# Nanobody substitutions at an interface with cytochrome b5

Target, cytochrome b5 from Saprospira grandis: MEELPLFSRSQLALRNGQDREEIWVAYQGLIYELNGSRLWRNGQHYGQWAGQDLTAELDQKAPHSAEHLKRFKLVGQLRL

Starting nanobody (VHH): QVQLQESGGGLVQAGGSLRLSCAVSGITSSNYIMYWYRQAPGKQRELVAIIAYLGYEVYADSAKGRFTISRDNTKNTVYLQMDNLKPEDTAVYYCNALYGSSNYWGQGTQVTVSS

Predicted complex (target, then binder):
Amino acid sequence: MEELPLFSRSQLALRNGQDREEIWVAYQGLIYELNGSRLWRNGQHYGQWAGQDLTAELDQKAPHSAEHLKRFKLVGQLRL
Amino acid sequence: QVQLQESGGGLVQAGGSLRLSCAVSGITSSNYIMYWYRQAPGKQRELVAIIAYLGYEVYADSAKGRFTISRDNTKNTVYLQMDNLKPEDTAVYYCNALYGSSNYWGQGTQVTVSS
């Protein structure tokens, strides 16, 4: 695999499942694709959190949820 | 200028261990993501491990349980500890850092695992 593609926060924001069909979240600069996820869809936050950098939210409120991201496809890097 | 230098490669028997280092110069902060990649002859480069800037670690399936990525911010160095090495781990290992909007690459270090 070559370098992970780099995306801006604006490009990430479009991948919320509504503006575009991709459902992406970022964590510590890594972007995961959650399409097809039942766990994240049922987490009551997917539509509200899709297209966002969730580092602070996961580290503060749901640190076990960050481990679940590892099951999903790593699709890119977030421009900081 | 940002520069990455790998070291620690070499020849080792199967079942052995090596620790690779990636020394970072040109920037002294810890706000970068470090990647280890490897490339065997005739194969595509593949991701081995990631350490993100707050310490989150990700491993390829081939590395899980055998390799450990870590960072020492006082030395501005990232390590890849490789245990239970197998002949299929033979490759040139590269470190790659994302800093700001740019990726930086080292020149690579050869790891050779003999049976």
């Amino acid at each position: 695999m070559e370098e992970l593609p780099l995306f801006s926060r604006s490009q990430l924001a479009l991948r919320n499942g509504q503006d575009r069909e991709e459902i992406w979240v970022a964590y510590q600069g890594l972007i995961y694709e959650l399409n097809g996820s039942r766990l994240w869809r049922n987490g009551q936050h997917y539509g509200q959190w899709a297209g966002q950098d969730l580092t602070a939210e996961l580290d503060q409120k749901a640190p076990h949820s960050a481990e679940h991201l590892k099951r999903f496809k790593l699709v890119g890097q977030l421009r900081l | 200028q940002v520069q990455l230098q790998e070291s620690g490669g070499g020849l080792v028997q199967a079942g052995g261990s090596l620790r690779l280092s990636c020394a970072v110069s040109g920037i002294t902060s810890s706000n970068y993501i470090m990647y280890w990649y490897r490339q065997a002859p005739g194969k595509q480069r593949e991701l081995v491990a990631i350490i993100a800037y707050l310490g989150y670690e990700v491993y390829a399936d081939s590395a899980k349980g055998r390799f450990t990525i870590s960072r020492d911010n006082t030395k501005n160095t990232v390590y890849l500890q490789m245990d239970n090495l197998k002949p299929e781990d033979t490759a040139v290992y590269y470190c790659n850092a994302l800093y700001g909007s740019s990726n930086y690459w080292g020149q690579g270090t050869q790891v050779t695992v003999s049976s």

The site combined target strand residues Tyr27, Leu30, Tyr32 and Gln77, the Gln28–Gly29 loop, helical Ala66, Glu67 and Lys70, and both chain ends. Numbering is sequential along each chain and follows no antibody scheme. All structures and effects described here were computed, not measured. Each trial altered the parent, the best nanobody up to that point.

## CDR2 and its neighbours

Trial 1 combined Tyr56 to Phe with Glu57 to Gln, which enhanced predicted affinity. Tyr56 had lain among target Tyr27, Gln28, Leu30, Tyr32, Ala66 and Lys70, hydrogen bonding to Tyr32 and the Ala66 backbone. Phe gave up those bonds and the Tyr32 contact but kept the remaining packing, suggesting that the ring mattered more than its hydroxyl. Gln57 removed a negative charge and preserved the backbone bond to target Lys70. Both substitutions were carried forward, their contributions unresolved.

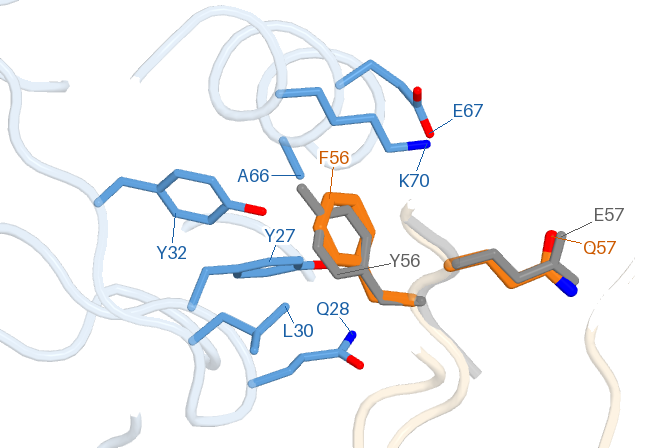
Tyr56 to Phe and Glu57 to Gln near target Tyr27, Tyr32 and Lys70, with old side chains gray, new ones orange and target residues blue. These views use one predicted model apiece and draw its polar contacts as dashes; a bond that most other predictions lack is treated as absent in the text.

With Leu54 to Ser, Gln57 to Glu and Leu98 to Val in place, modelled binding in trial 2 was weaker than the parent's. Ser54 kept the backbone bond to target Gln28 but lost leucine's packing there, while Glu57 still bonded to Lys70. In CDR3, Val98 retained target Gln77 and added Leu6. The lost packing or restored charge may have outweighed that addition.

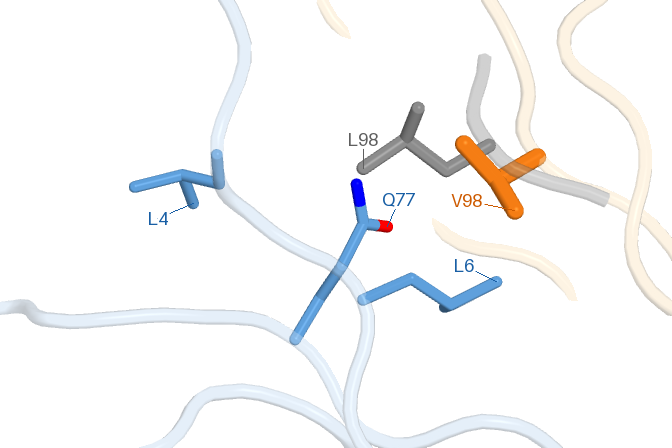
Leu98 to Val beside target Leu4, Leu6 and Gln77.

For trial 3, Tyr35 to Leu, Tyr53 to Phe and Phe56 to Tyr, predicted affinity was greatly diminished. No reliable binding arrangement emerged. In the parent, CDR1's Tyr35 rested against target Leu4 and hydrogen bonded to Gln77, a bond that leucine's side chain cannot make. Phe53 also removed a hydroxyl, from a ring lying against target Gln28 and Leu80.

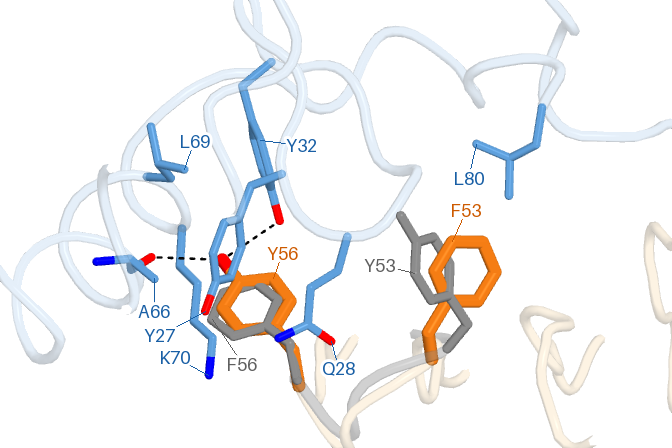
Phe56 to Tyr and Tyr53 to Phe near target Gln28, Tyr32 and Leu80.

The Ala52 to Gly and Phe56 to Tyr substitutions of trial 4 sharply reduced expected affinity. The complex could not be modelled with confidence. Glycine removed a methyl group that touched target Gln28 and may have loosened CDR2. Since the starting design had accommodated Tyr56, its return seemed an incomplete explanation.

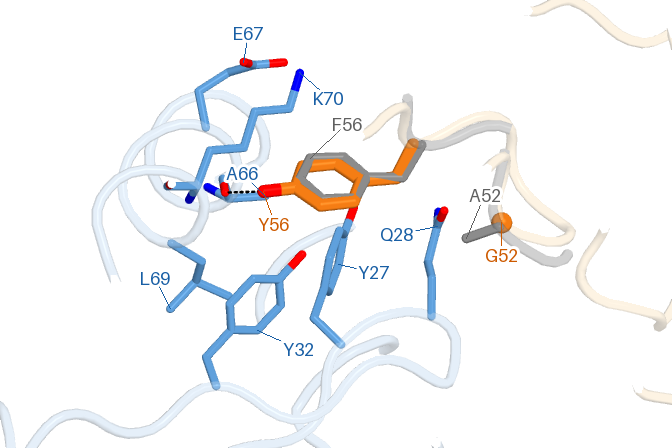
Phe56 to Tyr and Ala52 to Gly near target Tyr27, Gln28 and Tyr32.

With Tyr35 to Ser, Gly55 to His and Phe56 to Ile, trial 5 was predicted to bind much more weakly. Its placement was uncertain. Serine was probably too short to replace tyrosine against target Leu4 and Gln77, and isoleucine lacked phenylalanine's flat face. Histidine added bulk where the Gly55 backbone had bonded to target Gln28.

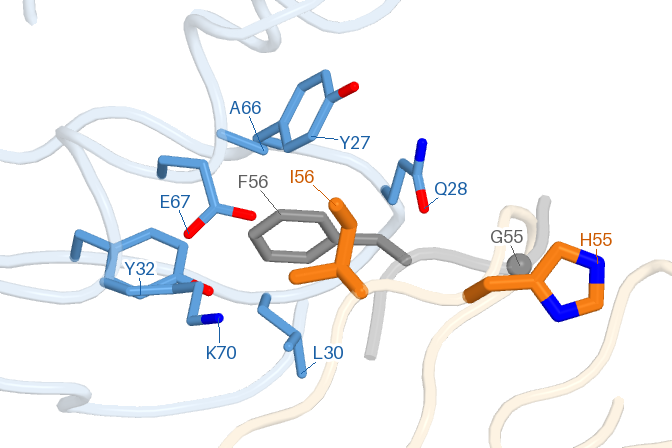
Phe56 to Ile and Gly55 to His near target Tyr27, Gln28 and Leu30.

## The wider CDR surface

Trial 6 introduced Asn31 to Asp, Leu54 to Asn and Asn103 to Arg, and computed affinity fell steeply. No dependable pose was found. Asn31 had only grazed target Leu80, Leu54 had leaned on Gln28, and Asn103 had hydrogen bonded to Glu3. Arginine might in principle pair with that glutamate, but no benefit was evident in this combination.

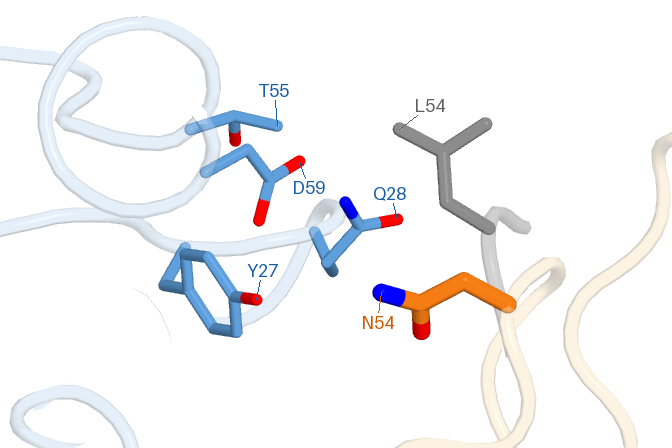
Leu54 to Asn with target Tyr27, Gln28, Thr55 and Asp59.

The Ile50 to Tyr, Leu98 to Trp and Gly100 to Val substitutions of trial 7 greatly reduced predicted affinity. The binding geometry was unresolved. Ile50 had met target Leu30 and Leu98 had met Gln77, so large aromatics may have crowded these contacts. Gly100 had no stable partner, although valine could have restricted the CDR3 backbone.

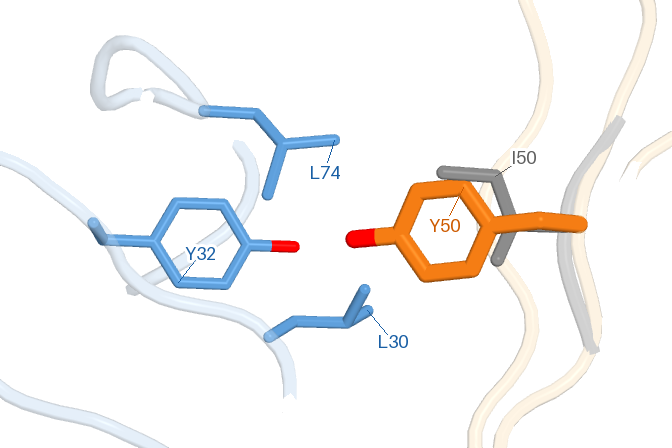
Ile50 to Tyr, laid onto the parent's pose, near target Leu30, Tyr32 and Leu74.

With Ile33 to Phe, Tyr35 to Trp and Phe56 to Leu, modelled binding in trial 8 was much weaker. No convincing complex formed. Ile33 had fitted against target Gly29, Leu30 and Gln77, beside Tyr35. Enlarging both CDR1 residues may have overfilled that region, while leucine removed the ring facing target Tyr27.

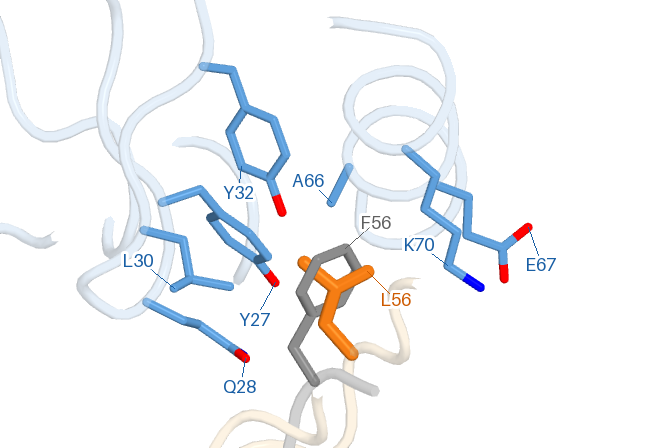
Phe56 to Leu among target Tyr27, Leu30, Ala66 and Lys70.

For trial 9, Ile33 to Val, Ile50 to Asp and Phe56 to Glu, expected affinity was severely diminished. The pose was again unreliable. All three parent residues had touched target Leu30. Shortening one and making the others acidic probably stripped nonpolar cover from that leucine, and burying carboxylates is generally costly.

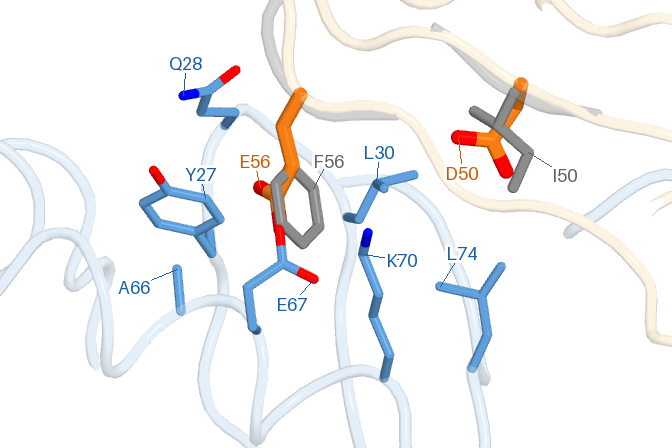
Phe56 to Glu and Ile50 to Asp, laid onto the parent's pose, near target Leu30, Glu67 and Lys70.

## The CDR2 turn and target Gln28

The Leu54 to Phe and Phe56 to Leu substitutions of trial 10 strongly reduced predicted affinity. The model offered no trustworthy arrangement. This swap preserved composition but moved the ring from the patch around target Tyr27 and Leu30 to a position contacting Gln28, suggesting that placement mattered more than overall hydrophobicity.

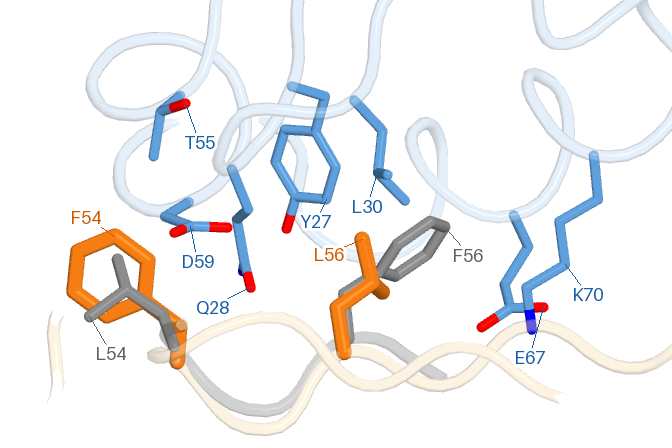
Phe56 to Leu and Leu54 to Phe, laid onto the parent's pose, near target Tyr27, Gln28 and Leu30.

With Tyr53 to Leu, Leu54 to Ala and Val58 to Arg, computed binding in trial 11 was far weaker. The nanobody could not be placed confidently. The first two substitutions shrank side chains that had touched target Gln28. Val58 had only brushed target Leu30, Tyr32 and Lys70, and arginine there may have brought like charges together.

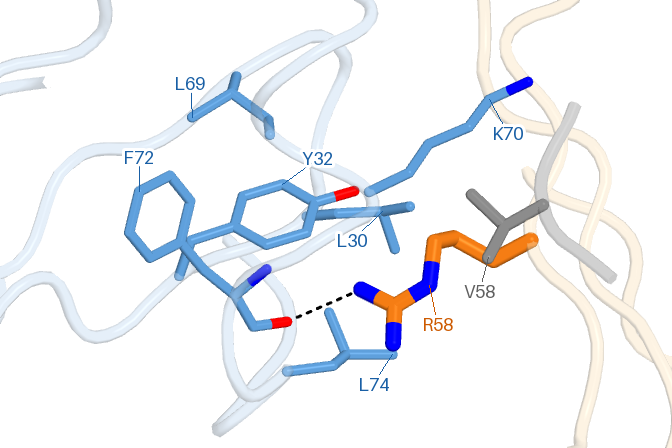
Val58 to Arg near target Leu30, Tyr32 and Lys70.

For trial 12, Ala52 to Glu and Leu54 to Asn, predicted affinity dropped sharply. The nanobody adopted a different pose, in which Glu52 hydrogen bonded to target Ser10 and Asn54 had no lasting partner. Both positions had previously contacted target Gln28, where the space occupied by alanine may not have admitted a long, charged side chain.

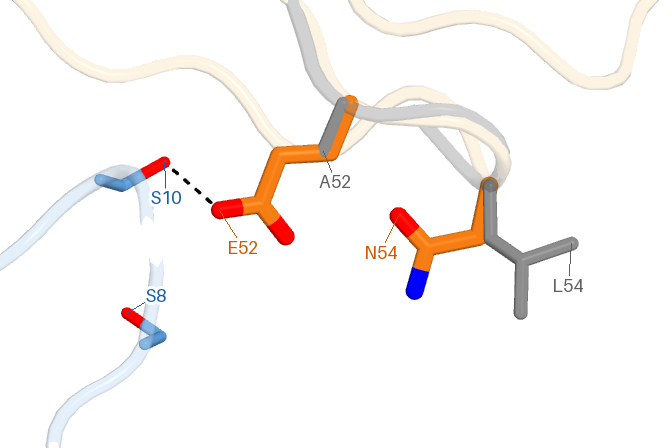
Ala52 to Glu and Leu54 to Asn near target Ser8 and Ser10, with the old binder laid onto the new pose.

The Asn31 to Leu, Tyr53 to Arg and Leu54 to Gly substitutions of trial 13 greatly enhanced predicted affinity. Arg53 kept tyrosine's contact with target Leu80, hydrogen bonded to the Leu78 backbone, and replaced packing on Gln28 with a bond between main chains. Gly54 lost leucine's packing but retained the backbone bond to Gln28, and Leu31 remained marginal at Leu80.

In CDR3, Gly100 gained a main-chain bond with target Leu80, and Asn103 bonded to Gln77. Glycine's flexibility may have let CDR2 settle while arginine reached toward the target's C-terminus, although no substitution was isolated. All three were carried forward into the new parent.

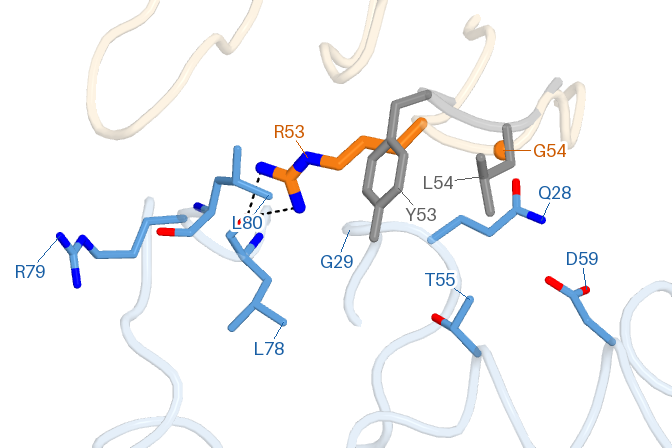
Tyr53 to Arg and Leu54 to Gly near target Gln28, Leu78 and Leu80.

With Gly54 to Thr, Phe56 to Met and Gln57 to Glu, trial 14 was expected to bind much more weakly than this parent. No reliable pose remained. Branched threonine may have constrained the turn at target Gln28, while flexible methionine replaced a ring that now also touched target Glu67. Glu57 restored a charge where the backbone had bonded to target Lys70.

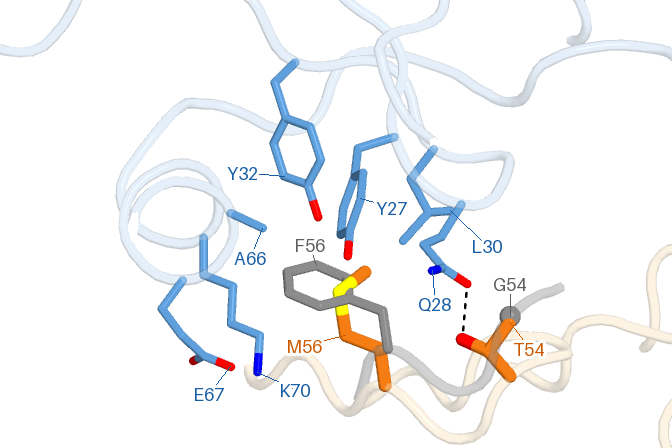
Phe56 to Met and Gly54 to Thr near target Tyr27, Gln28 and Glu67.

## Contacts around target Leu30 and Leu80

For trial 15, Gly55 to Gln and Gly100 to Ser, modelled affinity was greatly diminished. The glycines had bonded through their backbones to target Gln28 and Leu80, respectively, and neither replacement held a steady contact. Binder Ile33 and Ala52 also lost target Leu30, and Arg53 lost its main-chain bond to Gln28. One or both positions probably needed glycine's small size or conformational freedom.

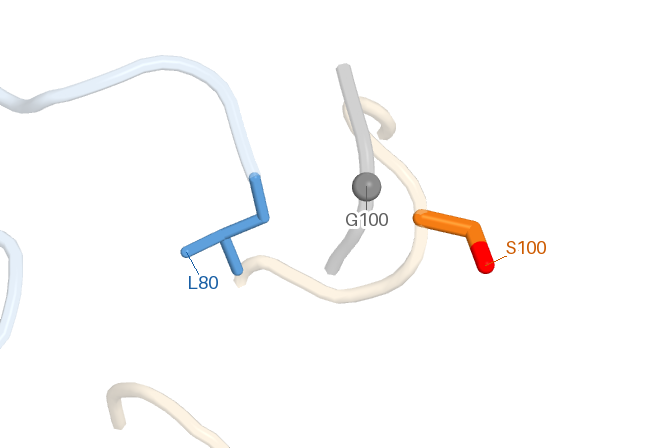
Gly100 to Ser beside target Leu80.

The Gly55 to Thr, Phe56 to Leu and Val58 to Met substitutions of trial 16 sharply reduced predicted affinity. The complex was not confidently defined. Threonine may have distorted the backbone facing target Gln28, and leucine again removed the aromatic ring beside Leu30. Methionine lengthened a peripheral side chain, with no separable effect.

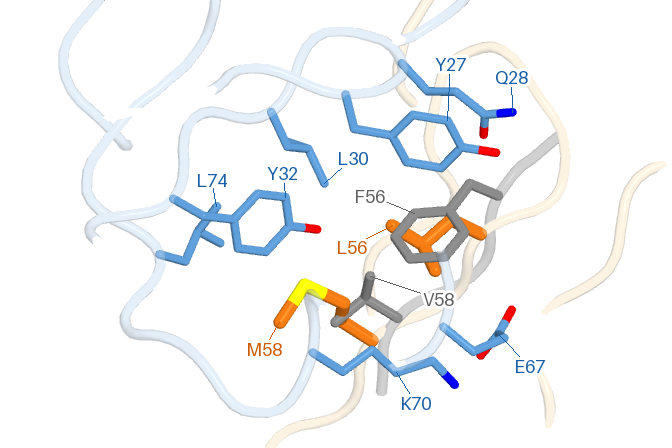
Phe56 to Leu and Val58 to Met near target Leu30, Tyr32 and Lys70.

With Leu31 to Asn and Phe56 to Tyr, computed binding in trial 17 was much weaker than the parent's. Asn31 made fuller contact with target Leu80 than leucine had. Tyr56 regained target Tyr32 and the bond to the Ala66 backbone but lost Glu67, and binder Asn103 lost its bond to target Gln77. These mixed changes did not readily explain so large a decline.

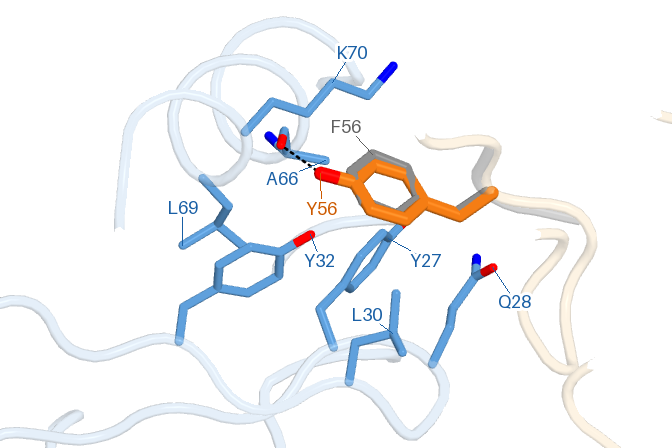
Phe56 to Tyr near target Tyr27, Tyr32 and Ala66.

## The interface as a whole

The best design was that of trial 13: QVQLQESGGGLVQAGGSLRLSCAVSGITSSLYIMYWYRQAPGKQRELVAIIARGGFQVYADSAKGRFTISRDNTKNTVYLQMDNLKPEDTAVYYCNALYGSSNYWGQGTQVTVSS

It carried Leu31, Arg53, Gly54, Phe56 and Gln57. Its interface was modelled with confidence, and its predicted affinity far exceeded that of the starting nanobody.

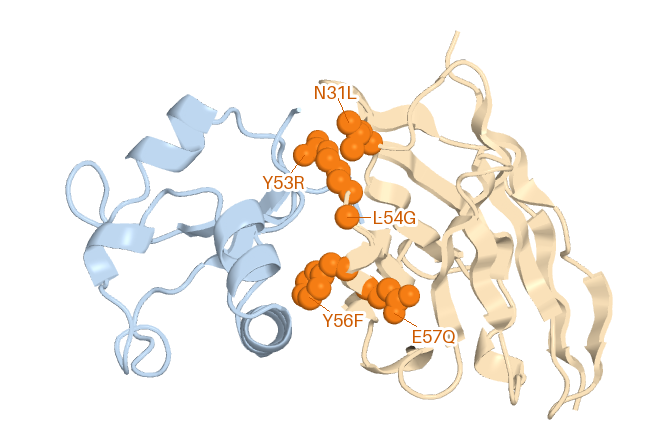
The final complex, with target pale blue, binder pale orange and side chains differing from the start as orange spheres.

The predictions favored a CDR2 that gripped target Gln28 through its backbone, with small Ala52, glycines at 54 and 55, and Arg53 reaching target Leu78 and Leu80. Binder Phe56 supplied a nonpolar ring against target Tyr27, Leu30 and the helix, next to neutral Gln57. Binder Ile33 and Ile50 covered target Leu30 with moderately sized aliphatic groups, while Tyr35, Leu98 and Asn103 surrounded target Gln77 with packing and hydrogen bonds. Binder Gly100 met the target's C-terminus, and the untested framework residues Arg45 and Trp105 held its N-terminal segment.

Because substitutions always came in groups, preferences at single positions remained inferences. The predictions disfavored combinations that replaced Phe56 or Tyr35, added side chains at binder positions 54, 55 or 100 of the final design, or placed bulky or acidic groups against target Leu30.